# Side-chain swaps in a nanobody against a Listeria DUF5082 protein

The target was a DUF5082 domain-containing protein from Listeria: MTNKLKQINNTLQDLELELSRTKRKREDLEEVDTFGYTTRNKCDNLFAEIAHFWKGDTATRFLNNSYEDTAFKINKLQRDAYQQIEHLAEEERKIKTTINTTEDLYYQEKKRLLEEDN

The starting binder was a nanobody: EVQLVESGGGLVQPGGSLRLSCAASGFTSSSYAMAWFRQAPGKEREGVSGISSSGGSTYYADSVKGRFTISSDNAKNTVYLQMNSLRPEDTAVYYCARIDVPVSGPLLPEIYSYWGKGTLVTVSS

In silico complex, binder last:
């Protein structure tokens, strides 16, 4: 393998590794969204159970505040994850485009070397 | 609008030093690589050194290893090339380039998306 072909191949290996890392990050954040839904449901069920056994003005205020606080925190977590997921998807597209360009360079260099050997 | 502006070129005697700067503005991506290329008259453009935003990975062409040091100041959005022990063979227009992918390793000018206008470095008695 020529020095130029080696350079191109090393660049492709680095790009493929970076693509894999970025994809994994995005997939992990998509799990956060699922975790948010599951956690919200568990919290809502717990608050409903507490409301069944605990009555009065103090209980009502606690439960209303707890519902609102939980909803606010889970919604923020999910919005932040969504923004980062879109960012990572854009990064993946840029890496894929660069891989395609670099693969074209590999093909062109290989063709050039074949023509020189003739 | 995105922009790369090189500075720090000039005339220097053999054995001397220069520090090139590349100020980047208008870029929004935090995942990128920046590199220095150079082109001497009648020669093809060649990679000199590169630095990636991911992990601060650096690359040097064999002809400059041990003499040149690439670094970055993220607060100033600026990349530097410290050039020591300069030789007449280092005479060239030096270009700063950027790609919004954190590439490390060999410097392939064909994949870089953004280029500065260059700064001339002349090493001569």
């Amino acid at each position: 393998m020529t020095n130029k072909l080696k350079q191109i191949n090393n660049t492709l290996q680095d790009l493929e590794l970076e693509l894999s890392r970025t994809k994994r990050k995005r997939e992990d954040l998509e799990e956060v969204d699922t975790f948010g839904y599951t956690t919200r449901n568990k919290c809502d069920n717990l608050f409903a159970e507490i409301a069944h056994f605990w009555k009065g003005d103090t209980a009502t205020r606690f439960l209303n505040n707890s519902y609102e606080d939980t909803a606010f925190k889970i919604n923020k977590l999910q919005r932040d994850a969504y923004q980062q997921i879109e960012h990572l998807a854009e990064e993946e597209r840029k890496i894929k485009t660069t891989i395609n360009t670099t693969e074209d360079l590999y093909y062109q260099e290989k063709k050039r070397l074949l023509e020189e050997d003739n | 609008e995105v922009q790369l502006v090189e500075s720090g070129g000039g005339l220097v005697q053999p054995g001397g030093s220069l520090r090139l700067s590349c100020a980047a503005s208008g870029f929004t991506s935090s995942s990128y690589a920046m590199a220095w290329f150079r082109q001497a008259p009648g020669k093809e453009r060649e990679g000199v050194s590169g630095i990636s935003s991911s992990g601060g990975s650096t690359y040097y062409a064999d002809s400059v290893k041990g003499r040149f040091t690439i670094s970055s100041d993220n607060a100033k959005n600026t990349v530097y090339l410290q050039m020591n022990s300069l030789r007449p063979e280092d005479t060239a227009v030096y270009y700063c380039a950027r790609i919004d992918v954190p590439v490390s390793g060999p410097l392939l000018p064909e994949i870089y998306s953004y280029w500065g206008k260059g700064t001339l470095v002349t090493v001569s008695s």

Residues are numbered sequentially along each chain, not by an antibody scheme. All structures and effects on binding were computed rather than measured, and may be mistaken.

The site lay on helices from two stretches of the target, roughly K4 to E18 and E91 to L105. The binder's CDR3 loop supplied most contacts, placing V101, V103 and L108 against target I95, L15 and I8, respectively. Binder E110 formed a salt bridge with target K4, while S31 in CDR1 hydrogen-bonded to target E91.

## The fringes of the binding loops

The first design swapped D to R at position 100, S to R at 104 and I to L at 111, all in CDR3. The original residues had only grazed the target: D100 at K94, S104 at D14, and I111 at a threonine-rich patch (T11, T98, T101, T102 and L105). The modelled interaction became much weaker, and no reliable binding pose emerged. Two long, positive side chains may have been hard to accommodate, particularly beside target K94.

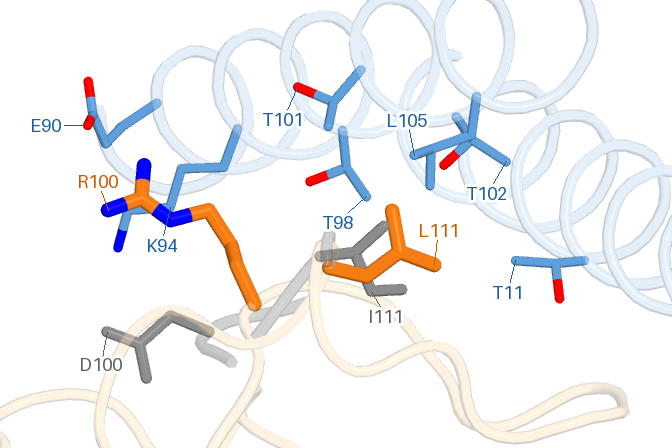
I to L at 111 and D to R at 100, overlaid on the baseline pose, with old side chains gray, new ones orange and target residues, including K94, T98 and L105, blue. Throughout, dashed lines are the polar contacts of just the one model drawn; only those that persist from model to model count as bonds in the text.

The next design combined S to N at position 31, D to V at 100 and S to A at 104, replacing the hydrogen-bond partner of target E91 and the light contacts with target K94 and D14. A large predicted loss followed. The binder could not be placed with confidence, so added positive charge was evidently not the only route to such a loss.

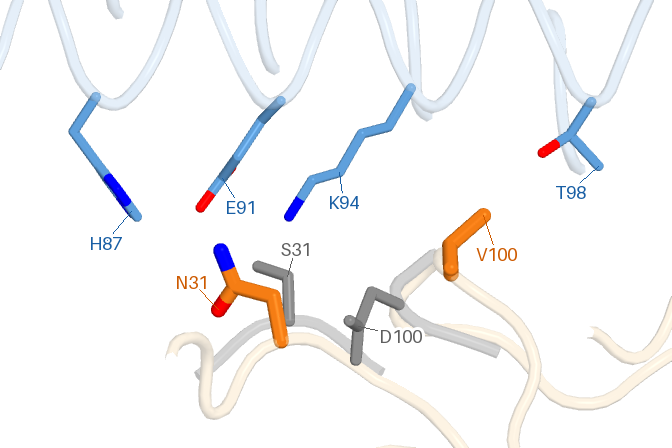
S to N at 31 and D to V at 100, overlaid on the baseline pose near target H87, E91 and K94.

Another design changed S to T at position 29, S to R at 54 in CDR2 and I to R at 111. These residues had brushed target K94, E18 and the threonine patch, respectively. Predicted binding fell sharply, leaving no dependable pose. An arginine may have been poorly suited to the uncharged patch, although its effect was not isolated.

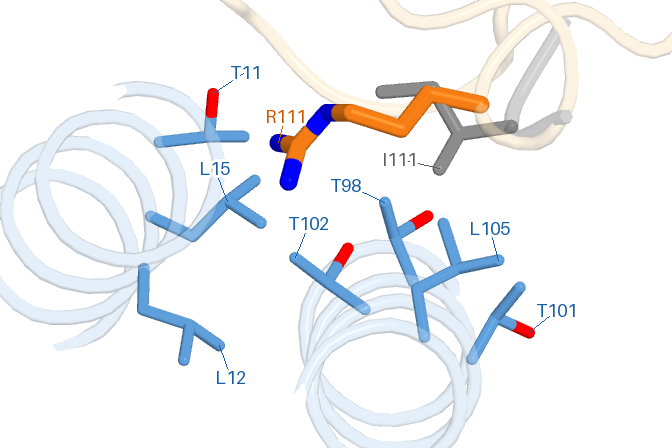
I to R at 111, overlaid on the baseline pose among target T11, L15, T98 and L105.

## CDR1 and the middle of CDR3

S to W at position 29 was tried with P to K at 102 and P to V at 106. S29 had scarcely reached target K94, while P102 lay against target E18 and P106 against target Q7 and N10. The modelled interaction got stronger, and all three swaps entered the baseline, the running best on which later designs were built.

W29 now rested against target H87, E90, E91 and K94. K102 kept the contact with target E18, and V106 met target T11. The broad indole ring plausibly helped by covering the carbon portions of side chains that serine could hardly reach, though removing two prolines may also have let CDR3 settle differently.

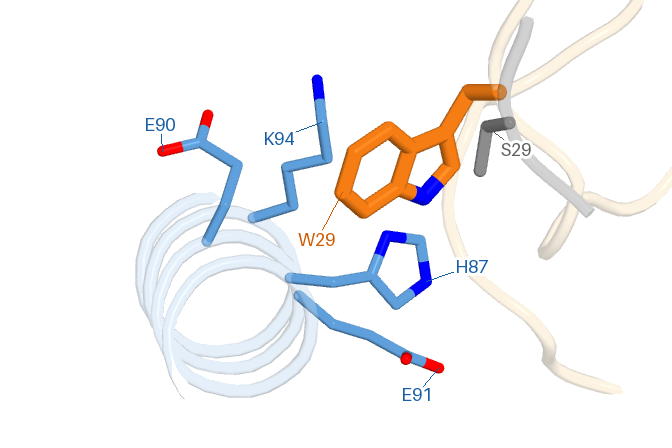
S to W at 29, with target H87, E90, E91 and K94.

On this baseline came S to A at position 31, K to L at 102 and G to L at 105. S31 had hydrogen-bonded to target E91, K102 had touched target E18, and G105 had no lasting contact. Predicted binding was essentially unchanged, and the swaps were not kept. A31 and L102 lay against the same partners, binder L105 skimmed target D14, and binder I99 lost its contact with target T98. The hydrogen bond at position 31 thus appeared dispensable, at least in this combination.

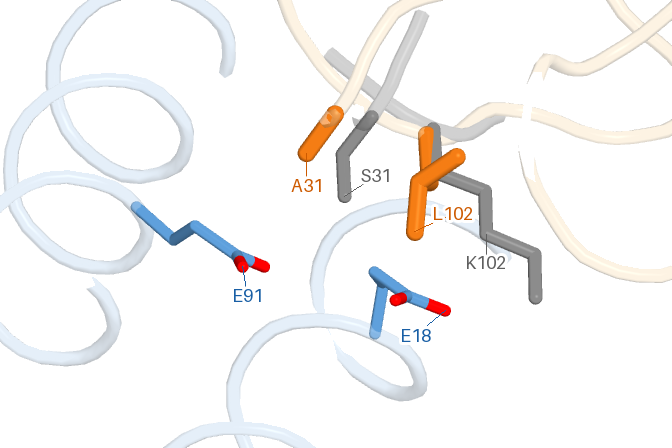
K to L at 102 and S to A at 31, with target E18 and E91.

## Around target K4, Q7, I8 and T11

K to Y at position 102, V to Y at 106 and E to V at 110 were made together. K102 and V106 had contacted target E18 and T11, while E110 paired with target K4 and leaned on target L105. The result was a large predicted loss, without a credible pose. Crowding by the tyrosines or removal of the charge pair could have contributed.

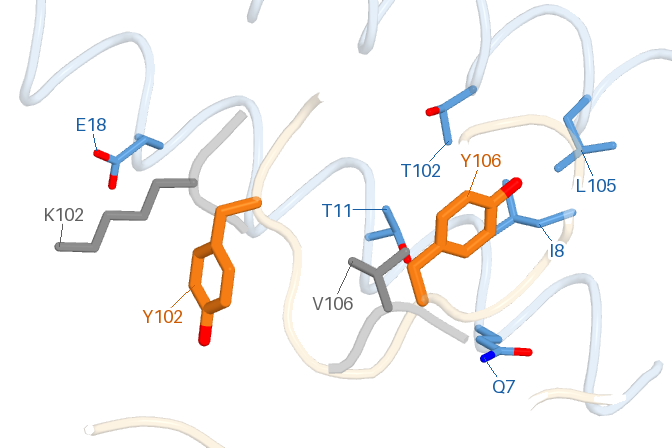
V to Y at 106 and K to Y at 102, overlaid on the baseline pose near target Q7, T11 and E18.

The following design swapped I to L at position 99, L to F at 108 and I to Q at 111. I99 had rested on target T98, L108 among target Q7, I8, T11 and L105, and I111 lightly on the threonine patch. The modelled interaction weakened greatly and the pose became uncertain. The rigid phenyl ring may not have fitted the space that leucine occupied.

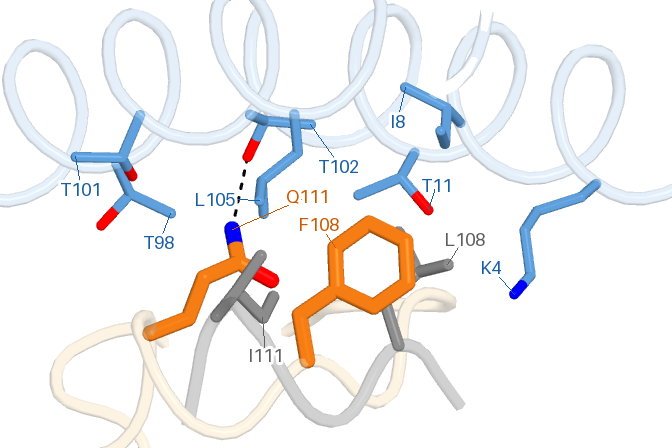
L to F at 108 and I to Q at 111, with target I8, T11, T102 and L105.

S to I at position 31 accompanied D to E at 100 and L to G at 107. S31 had bonded to target E91, while D100 and L107 made glancing contact with target K94 and Q7. Binding was predicted to be far weaker. No trustworthy pose was available to explain this, but glycine could have loosened CDR3.

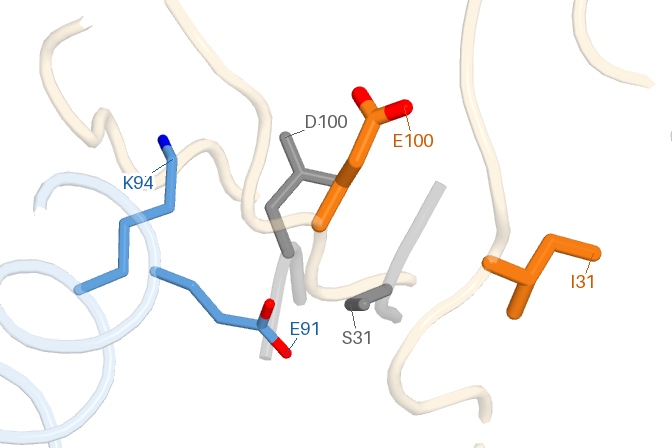
S to I at 31 and D to E at 100, overlaid on the baseline pose beside target E91 and K94.

Next came V to A at position 101, L to F at 107 and L to I at 108. V101 had sat against target K94 and I95, L107 had grazed target Q7, and L108 had contacted target Q7, I8, T11 and L105. The predicted loss was large. A101 only brushed target L15 and E18, F107 found no stable partner, and I108 retained just target Q7 and I8. Binder K102 also left target E18. The fit seemed to depend on side-chain size and branching, beyond hydrophobicity alone.

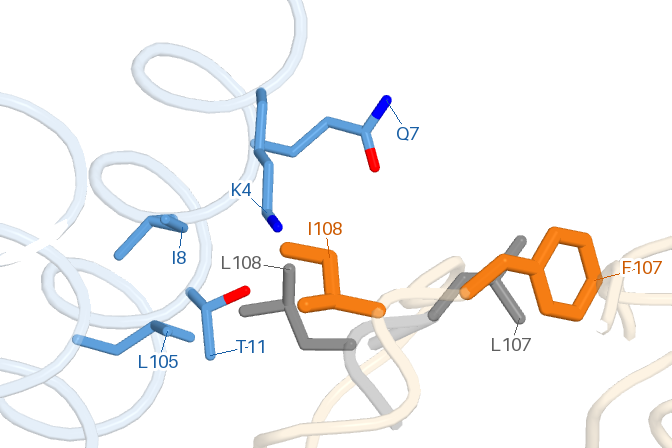
L to I at 108 and L to F at 107, with target Q7, I8, T11 and L105.

S to D at position 30 was combined with S to E at 54 and L to Q at 108. S30 had just reached target H87, S54 had no persistent contact, and L108 lay among target Q7, I8, T11 and L105. This produced a predicted gain, and the design became the baseline.

D30 hydrogen-bonded to target H87, while E54 still had no steady partner. Q108 preserved the packing against target I8, T11 and L105 and added hydrogen bonds to T11 and the Q7 backbone. Glutamine probably suited this partly polar spot by offering both a carbon stem and an amide, though no swap was tested alone. Elsewhere, S31 and V101 gained packing against target E91 and T98. The gain came even though binder I99 and K102 lost their packing, E110 lost its salt bridge, and K102 approached the like-charged target K25.

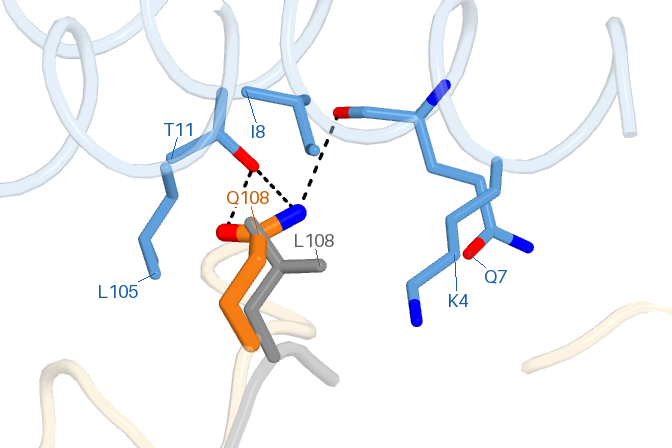
L to Q at 108, with target Q7, I8, T11 and L105.

The subsequent design changed D to E at position 30, Q to E at 108 and E to Q at 110. D30 had bonded to target H87 and Q108 to target Q7 and T11, while E110 touched target L105. The modelled interaction got weaker. E30 and Q110 kept their partners, but E108 lost both hydrogen bonds and contacted only target I8. Position 108 was the likeliest cause, since a charged carboxylate cannot donate a hydrogen bond to a backbone carbonyl as an amide can.

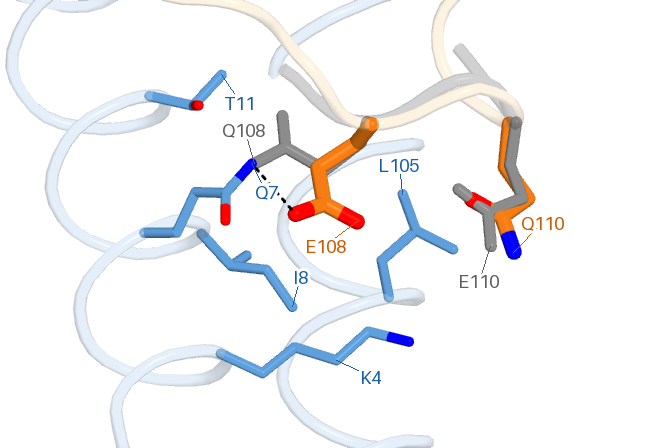
Q to E at 108 and E to Q at 110, with target K4, Q7, I8, T11 and L105.

## The wider CDR3 surface

D to G at position 30, I to V at 99 and L to W at 107 replaced residues that had bonded to target H87, skimmed target T98 and lain against target Q7, respectively. Predicted binding dropped steeply, and no pose was convincing. Glycine lacked the side chain for the histidine bond, and tryptophan may have been too bulky for the loop.

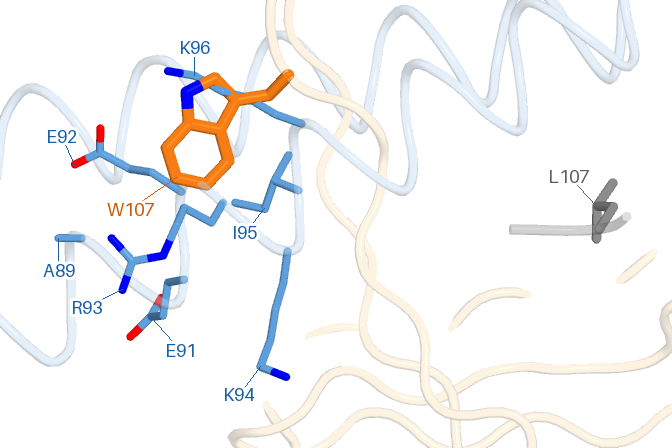
L to W at 107, overlaid on the baseline pose, with target E91, K94 and I95 among the residues drawn.

Another design carried D to Y at position 100, K to M at 102 and V to I at 103. D100 had lightly touched target K94, K102 sat near target K25, and V103 contacted target L15 and E18. The modelled interaction was much weaker, with no settled pose. Any benefit from separating the lysines was apparently outweighed, perhaps because D100 helped shape the loop.

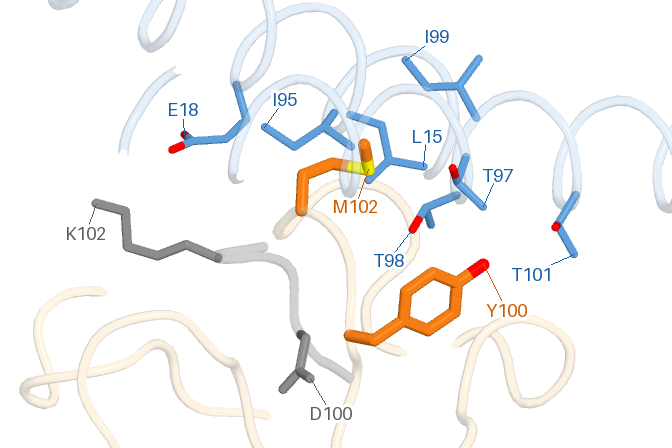
D to Y at 100 and K to M at 102, overlaid on the baseline pose near target L15, E18, I95 and T98.

W to N at position 29 and S to N at 31 were joined by I to Y at 111. W29 had covered target H87, E90, E91 and K94, S31 had bonded to target E91, and I111 had come to rest on target T102 and L105. A large predicted loss resulted. Y111 spread further across the threonine patch and hydrogen-bonded to target T102, but both asparagines made only faint contact, and D30 lost its bond to target H87. The added CDR3 contacts apparently could not offset the loosening of CDR1.

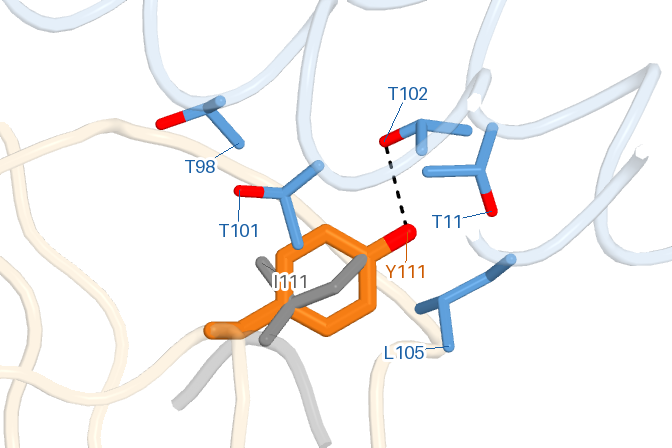
I to Y at 111, with target T11, T98, T101, T102 and L105.

The next swaps were D to Q at position 30, I to T at 99 and V to Y at 101. D30 had bonded to target H87, I99 had grazed target T98, and V101 had nestled against target K94, I95 and T98. The modelled interaction became far weaker, and the binder's placement was unresolved. Given the earlier alanine design, position 101 may have needed roughly valine's size.

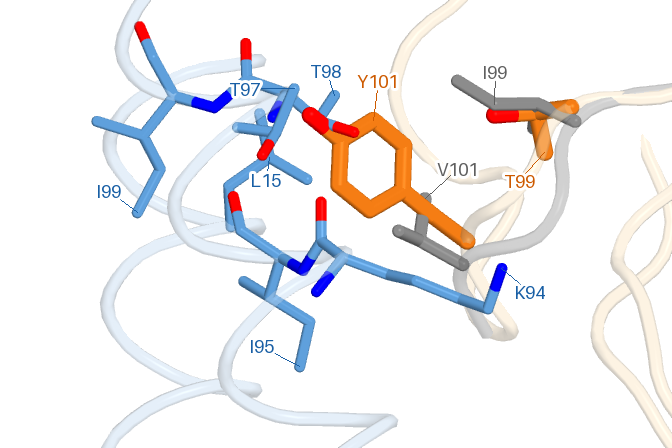
V to Y at 101 and I to T at 99, overlaid on the baseline pose near target K94, I95 and T98.

## CDR1 against target H87 to K94

W to S at position 29, D to S at 30 and V to P at 106 restored three starting residues. W29 had covered target H87, E90, E91 and K94, D30 had bonded to target H87, and V106 had touched target T11. Predicted binding weakened. P106 still contacted target T11, whereas S29 merely brushed target K94 and S30 had no steady partner, pointing to CDR1 as the probable source of the loss.

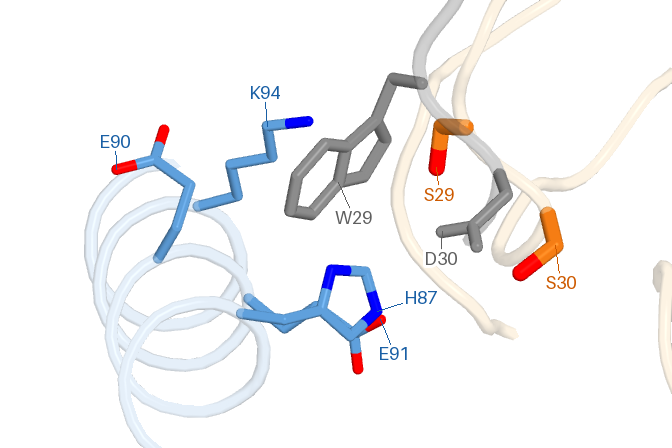
W to S at 29 and D to S at 30, with target H87, E90, E91 and K94.

S to D at position 31 came with D to N at 100 and L to I at 107. The old residues had bonded to target E91, skimmed target K94 and leaned on target Q7, respectively. The predicted loss was large, and no reliable pose remained. Repulsion between D31 and target E91 was one plausible cause.

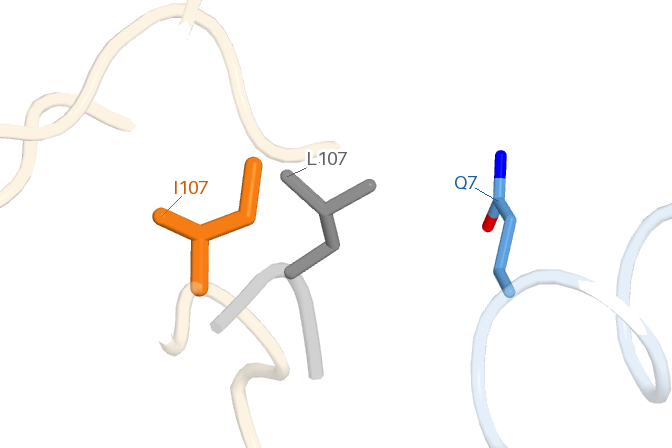
L to I at 107, overlaid on the baseline pose beside target Q7.

W to D at position 29, S to G at 31 and D to E at 100 replaced the ring spanning target H87 to K94, the partner of target E91 and a light contact with target K94. The modelled interaction got much weaker. D29 formed a salt bridge with target K94 but lay near the like-charged E91, G31 made no lasting contact, and E100 still only grazed target K94. Hydrogen bonds from D30 to target H87 and from Q108 to target Q7 also disappeared. A charge pair seemed a poor substitute for broad aromatic packing.

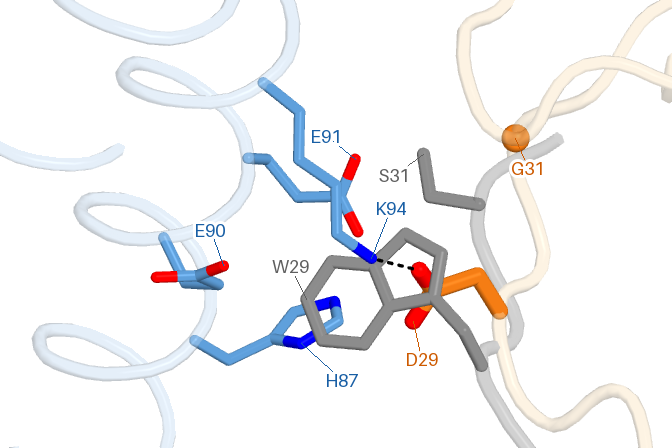
W to D at 29 and S to G at 31, with target H87, E90, E91 and K94.

## The interface as a whole

The best design carried W29, D30, E54, K102, V106 and Q108: EVQLVESGGGLVQPGGSLRLSCAASGFTWDSYAMAWFRQAPGKEREGVSGISSEGGSTYYADSVKGRFTISSDNAKNTVYLQMNSLRPEDTAVYYCARIDVKVSGVLQPEIYSYWGKGTLVTVSS

It was predicted to bind more strongly than the starting nanobody, with moderate confidence in its interface.

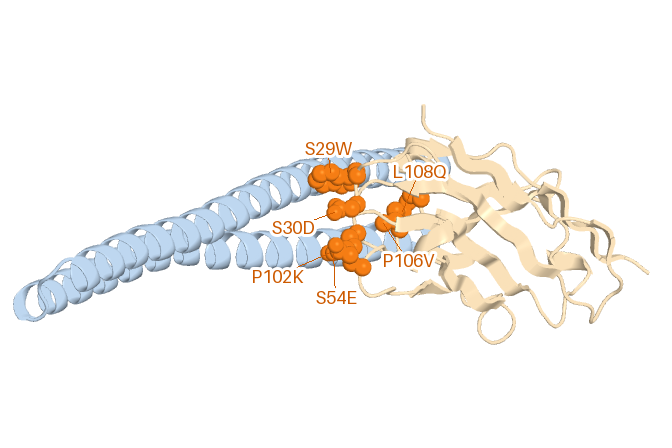
The final complex, with the target pale blue, the binder pale orange and side chains that differ from the start as orange spheres.

The predictions favored a binder that engaged the target through both CDR1 and CDR3. In CDR1, this meant a broad aromatic at position 29 over target H87 to K94, a hydrogen-bond partner for target H87 at 30, and a small serine or alanine at 31. In CDR3, they favored compact valines at 101 and 103 against target I95 and L15, and a neutral amide at 108 that could pack against target I8 while bonding to target Q7 and T11. The salt bridge to target K4 appeared expendable.

The predictions disfavored small polar replacements for W29, acidic residues at 31 or 108, and new aromatics in CDR3. Every design that altered binder I99, D100, L107 or I111 showed a large predicted loss, suggesting that even residues with light contacts were worth preserving. Because the swaps always came in groups, these preferences remain inferences about individual positions.